A nanobody against a leucine-rich repeat protein

The target is a leucine-rich repeat domain-containing protein from an uncultured Acetatifactor species, and the binder is a 126-residue nanobody.

Target sequence: MRKRRRKNVSDISALSELSNLTILSLAGNNIHDISDLSGLKNLEVLDVTANAINDPFIEEKLEMLGFKVNYNAISDFSVVLELPNLQDIMWEGNPVEDMSPLETARENGVRINGL

Starting nanobody: QVQLQESGGGLVQAGGSLRLSCAASGNTYSIFYTGWYRQAPGKERELVASIFSFGRTYYADSVKGRFTISRDNAKNTVYLQMNSLKPEDTAVYYCAAEDPGPIFTYTPSHTEFDYWGQGTQVTVSS

Predicted starting complex, target first:
Amino acid sequence: MRKRRRKNVSDISALSELSNLTILSLAGNNIHDISDLSGLKNLEVLDVTANAINDPFIEEKLEMLGFKVNYNAISDFSVVLELPNLQDIMWEGNPVEDMSPLETARENGVRINGL
Amino acid sequence: QVQLQESGGGLVQAGGSLRLSCAASGNTYSIFYTGWYRQAPGKERELVASIFSFGRTYYADSVKGRFTISRDNAKNTVYLQMNSLKPEDTAVYYCAAEDPGPIFTYTPSHTEFDYWGQGTQVTVSS
Repeated sequence: MRKRRRKNVSDISALSELSNLTILSLAGNNIHDISDLSGLKNLEVLDVTANAINDPFIEEKLEMLGFKVNYNAISDFSVVLELPNLQDIMWEGNPVEDMSPLETARENGVRINGL
Repeated sequence: QVQLQESGGGLVQAGGSLRLSCAASGNTYSIFYTGWYRQAPGKERELVASIFSFGRTYYADSVKGRFTISRDNAKNTVYLQMNSLKPEDTAVYYCAAEDPGPIFTYTPSHTEFDYWGQGTQVTVSS
């Protein structure tokens, strides 16, 4: 992963092979599909928050300074049910169509901010 | 570039408390992850506590219930409150930080970070 690149991430298929990850943050990218994460069986924390800047005051200041604020737009969260070690999900701001996978994960003990 | 400066170390008797600070300067609003590590003489460096920019924290089993990590985003400073100190907590304590790339990944064996402080000595006498 190159920290000096400032491009939005939208294709995460390469992550499917990193089965030893326990924490993954993709907040504030341009991701629409997280189904490739199904192989991350050790994953404990998943952050796919739509906007990496969760403070409207800071977001407004960055836009005034000319920074582009990127957004994930994930509608299908069914993959979280395939992640047996998941403990925390940050998902806010995504256009979720069916909340039942997230509600099921919460009933199974996963912490989900905003639920 | 980010520079990290630890402070708050020192000599304290067993059962006492110290508060370590990790102050970040430079291009700091992008820091995503900060961790406290320690290294005792003759031992490998080990994770003590860590905190994400959004507040999620992790602790080593040996310090759970005694140490608390916290962050003040306005000051770009991460704190480690260390209570009920024991002689085995004696070590040089380092803070480490990672810039947010578009993707952040972590494993329990991860010890390669973009920025490290120079360390602060904590000595707990019996």

The starting design has no reliably modeled position on the target. All structures and binding outcomes here are computed estimates, untested by experiment. Numbering runs sequentially along each chain, rather than by an antibody scheme, and every swap is in the nanobody's binding loops, CDR1 to CDR3.

True or false: the Y29W+F32M+Y58N variant and the starting design are predicted to bind about equally?

Result: False; the variant is predicted to bind better and is carried forward. In CDR1, Met32 grazes the target's Ser25, while Trp29 and CDR2's Asn58 find no lasting partner. These sparse contacts single out no swap for credit.

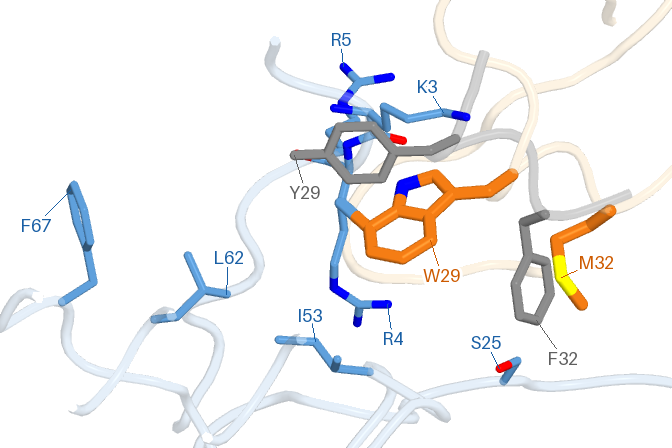
Y29W and F32M near target Arg5, Ser25 and Ile53, with old side chains gray, new ones orange and target residues blue. These views use one predicted model apiece and draw its polar contacts as dashes; the discussion ignores those that don't recur across predictions.

In what direction, if any, would S30P move predicted binding?

Result: Upward, so it is kept. Ser30 in CDR1 has no regular partner, whereas proline rests against the target's Ala52, and the nanobody repositions. Proline restricts the backbone and may steady the loop.

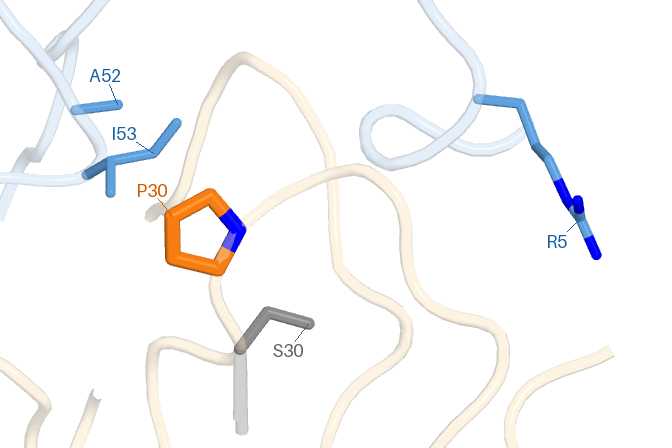
S30P with target Arg5, Ala52 and Ile53.

What outcome is expected from F54S+I103V, relative to the best design so far?

Result: Binding is likely much impaired, and the placement becomes uncertain. Before the swaps, CDR2's Phe54 covers the target's Ile23, Val45 and Met90, and CDR3's Ile103 meets its Val9 and Leu26. Both replacements are smaller, probably leaving hydrophobic surface uncovered.

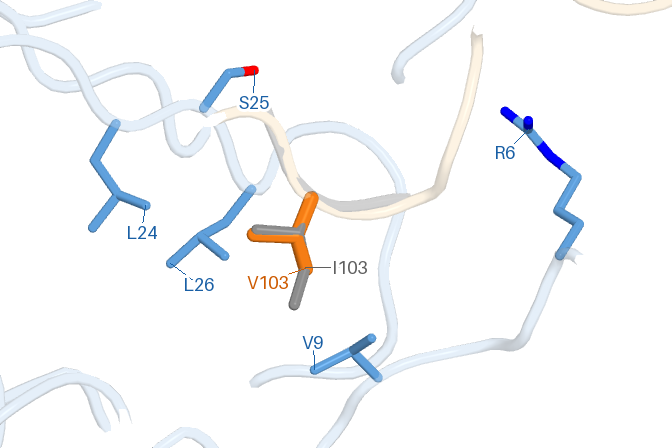
I103V with target Val9, Leu24 and Leu26.

Would F54G+D99V hurt the nanobody's modeled grip?

Result: Yes, severely; no dependable pose remains. CDR3's Asp99 has no steady contact to lose at this stage, while glycine strips away the whole Phe54 ring, making that swap the likelier culprit.

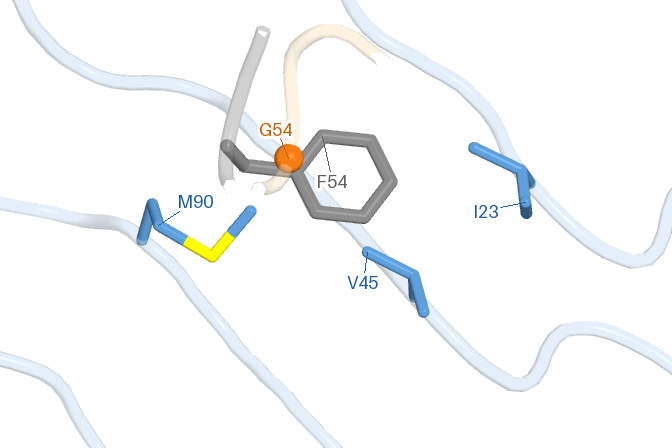
F54G, overlaid on the earlier pose, with target Ile23, Val45 and Met90.

What does P102D+T105I do to predicted binding?

Result: It weakens binding greatly and leaves the pose unresolved. In the unswapped CDR3, Pro102 makes a backbone hydrogen bond to the target's Asn29, and Thr105 touches its Leu21. Aspartate may loosen the loop, or isoleucine may crowd it.

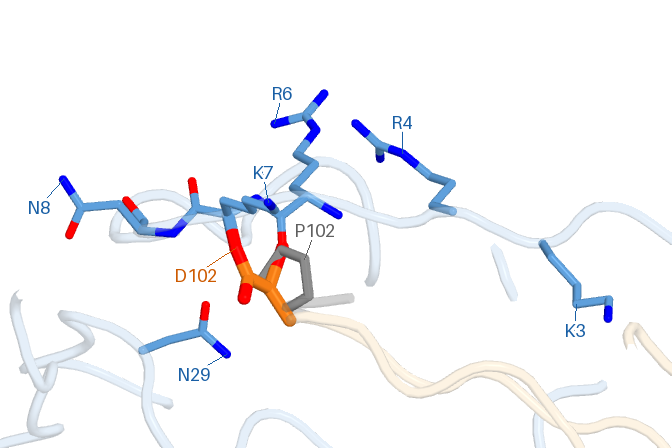
P102D with target Arg6, Lys7, Asn8 and Asn29.

True or false: F52Y+G101D leaves predicted binding about equal to the best design so far?

Result: False; it is predicted to be far worse, with no settled pose. CDR2's Phe52 lies against the target's Ile23, where a hydroxyl may be unwelcome. Gly101 has no steady contact, but its flexibility could help shape CDR3.

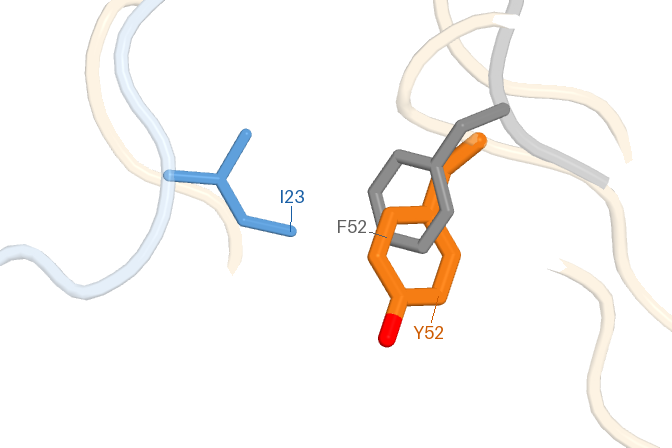
F52Y, overlaid on the earlier pose, with target Ile23.

Which way, if any, would F52L+D99I shift predicted binding?

Result: Sharply downward, and the model cannot place the variant reliably. Leucine keeps position 52 hydrophobic, so the target's Ile23 may need the ring's shape too, although the loss of the nanobody's Asp99 could also be responsible.

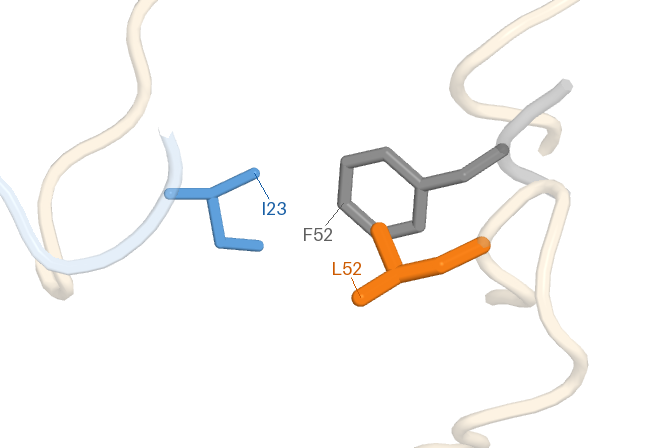
F52L with target Ile23.

How is P108Y expected to compare with the best design so far?

Result: Binding is likely far weaker, with no trustworthy pose. This lone swap shows that CDR3's Pro108, which sits against the target's Thr22, matters to the model. Tyrosine may be too bulky or give up a useful backbone constraint.

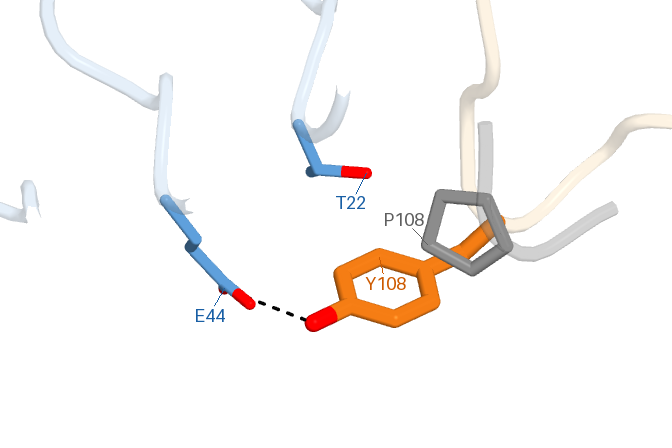
P108Y with target Thr22 and Glu44.

Would E98D+H110L harm predicted binding?

Result: No, it should hold steady, and the swaps are not kept. Neither CDR3 position engages the target consistently, before or after. The nanobody's Thr107 loses contact with target Leu21 at no evident cost.

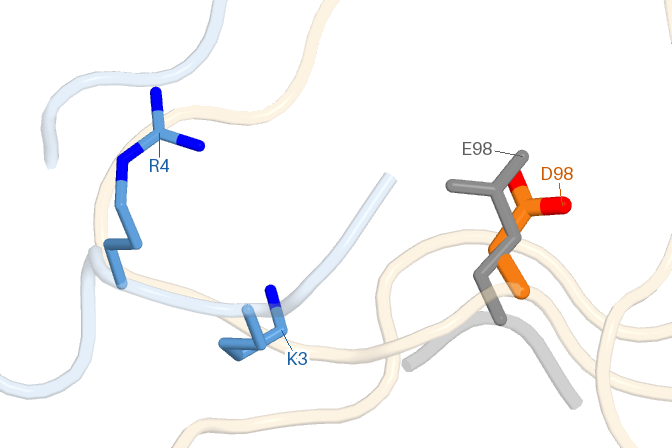
E98D with target Lys3 and Arg4.

What does T28E do to modeled binding?

Result: It strengthens binding and joins the design. Thr28 in CDR1 has no lasting partner, but glutamate brushes the target's Arg5 and Arg6, and the nanobody's Asp99 gains a salt bridge to Arg6. Negative charge plausibly suits this basic N-terminal stretch.

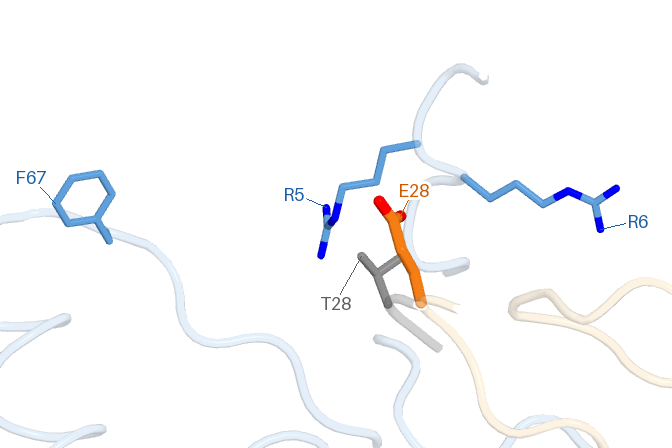
T28E with target Arg5, Arg6 and Phe67.

True or false: T107I+P108N+Y115I and the best design so far should bind about equally?

Result: False; predicted binding is far worse and the pose becomes doubtful. In CDR3, Thr107 normally meets the target's Asn20 and Leu21, and Pro108 its Thr22, while Tyr115 has no steady partner. Losing the proline again is a plausible cause, though not an isolated one.

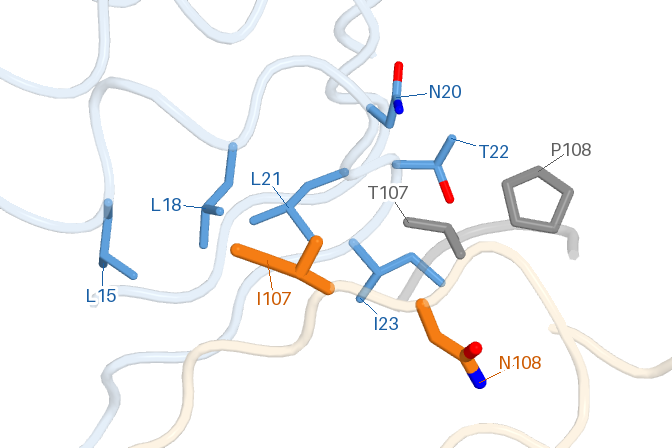
T107I and P108N, overlaid on the earlier pose, with target Asn20, Leu21 and Thr22.

In what direction, if any, would W29L+I103W move predicted binding?

Result: Steeply downward. Trp29 has by now settled against the target's Asn8 and Gly28; leucine meets its Ile53 instead. Trp103 keeps target Val9 and Leu26 and adds Leu15. However, the nanobody's Asp99 and Pro102 lose target Arg6, and its Arg56 nears the like-charged target Arg111. The extra reach apparently cannot offset these disturbances.

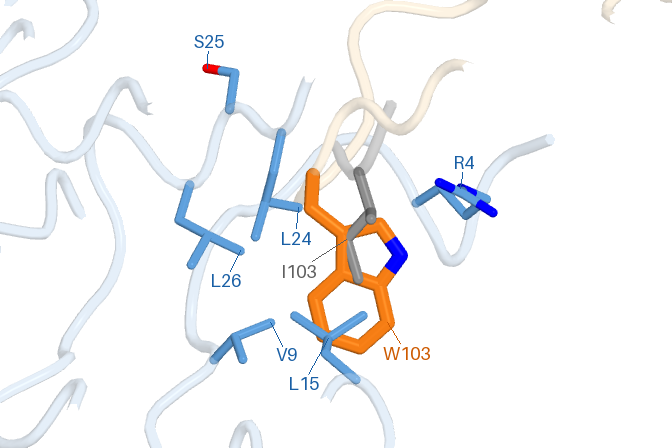
I103W with target Val9, Leu15 and Leu26.

What is the expected outcome of F54I+P108A?

Result: Binding is likely badly impaired, with no clear placement. Isoleucine is hydrophobic but lacks the broad ring that spans the target's Ile23, Val45 and Met90, while alanine lacks proline's rigidity beside target Thr22. Either loss could be responsible.

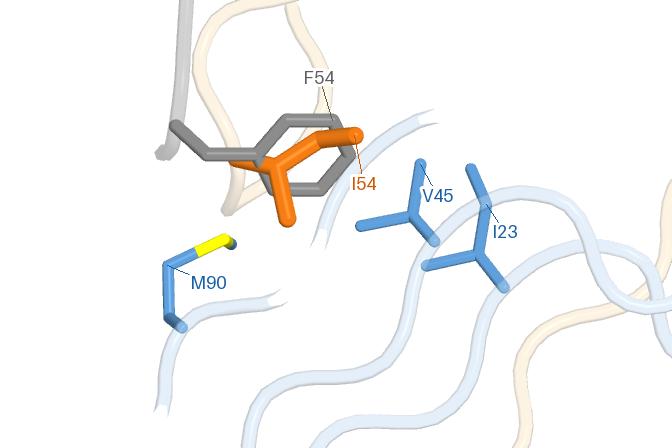
F54I, overlaid on the earlier pose, with target Ile23, Val45 and Met90.

Would Y33R hurt the predicted grip?

Result: No, binding should stay about level, and the swap is set aside. Neither tyrosine nor arginine at this CDR1 position holds any target residue steadily.

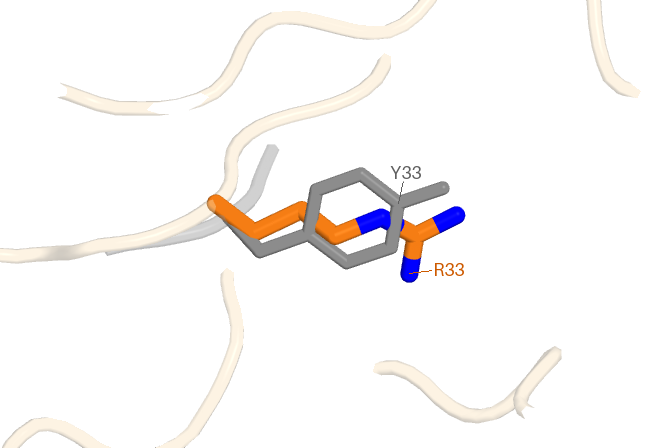
Y33R, with no target residue near enough to draw.

What does R56F+P100N do to predicted binding?

Result: It weakens binding substantially. CDR2's Arg56 forms salt bridges with the target's Glu44 and Asp88 and a hydrogen bond with its Gln87; phenylalanine merely leans on target Val45 and Asp88. In CDR3, Asn100 lacks Pro100's backbone hydrogen bond to target Arg6. The nanobody's Trp29 picks up Arg6, which seemingly does not replace the lost polar bonds.

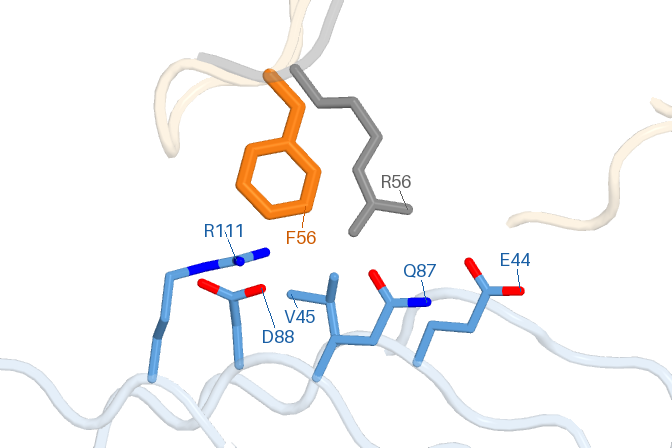
R56F with target Glu44, Val45, Gln87 and Asp88.

True or false: M32F+F54Y is predicted to bind about as well as the best design so far?

Result: False; predicted binding is much worse. Phe32 presses more fully than methionine on the target's Ser25, and the nanobody's Trp29 gains target Arg6. Tyr54, however, keeps target Val45 and Met90 but loses Ile23. Its hydroxyl may displace the ring, or Phe32 may alter the fit.

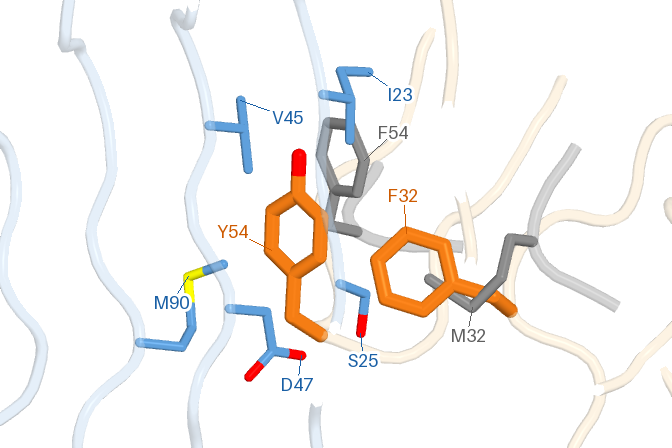
F54Y and M32F with target Ile23, Ser25, Val45 and Met90.

Which way, if any, would Y33R+E98V move predicted binding?

Result: Upward, and both swaps are kept. Neither position has a steady target contact before or after, so contacts do not explain the gain. Since Y33R alone changes little, the benefit seems to need Val98 in CDR3, by itself or together with Arg33.

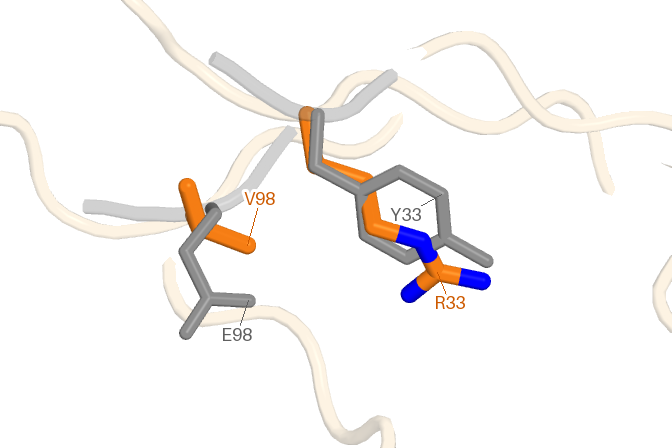
E98V and Y33R, with no target residue near enough to draw.

What outcome is expected from E28T+W29Y+P102G?

Result: Binding is likely greatly impaired, and the nanobody shifts. Thr28 gives up glutamate's contact with target Arg5 and only skims target Lys61 and Leu65. Tyr29 moves to target Leu62, losing tryptophan's contacts with Asn8 and Gly28 and its hydrogen bond to the Arg6 backbone. Gly102 loses proline's contact with target Val9 and the backbone bond to Asn29, just grazing Ser25, Ala27 and Asn29. Together, the swaps appear to release the target's N-terminal stretch.

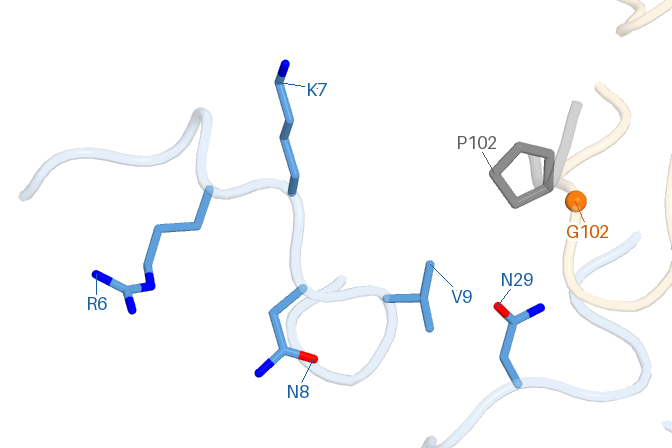
P102G with target Arg6, Val9 and Asn29.

The best design overall carries T28E+Y29W+S30P+F32M+Y33R+Y58N+E98V. It is predicted to bind far better than the start, with a confidently modeled interface.

Final nanobody: QVQLQESGGGLVQAGGSLRLSCAASGNEWPIMRTGWYRQAPGKERELVASIFSFGRTNYADSVKGRFTISRDNAKNTVYLQMNSLKPEDTAVYYCAAVDPGPIFTYTPSHTEFDYWGQGTQVTVSS

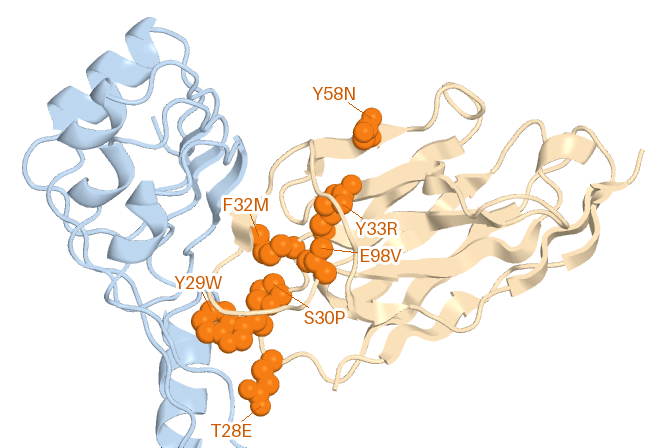
The final complex, with the target pale blue, the nanobody pale orange and side chains changed from the start as orange spheres.

What, then, does this target want? The predictions favor a CDR3 that runs along its strand: the nanobody's Phe104 and Tyr106 form backbone hydrogen bonds with target Ser25, Thr22 and Ile23. Around them, the models favor a medium hydrophobic Ile103 against target Val9 and Leu26, compact threonines at 105 and 107 against target Leu21, and prolines at 100, 102 and 108. In CDR2, they favor phenylalanines at 52 and 54 over the hydrophobic patch around target Ile23, and a positive Arg56 beside target Glu44 and Gln87. The target's basic N-terminal stretch appears to suit the nanobody's acidic Glu28 and Asp99 and its large aromatic Trp29, with Pro30 and Val98 possibly helping through loop shape.

The predictions argue against shrinking or hydroxylating the CDR2 rings, resizing Ile103, removing Arg56's charge or replacing the CDR3 prolines. Most of those warnings come from combined swaps, and only P108Y is tested alone.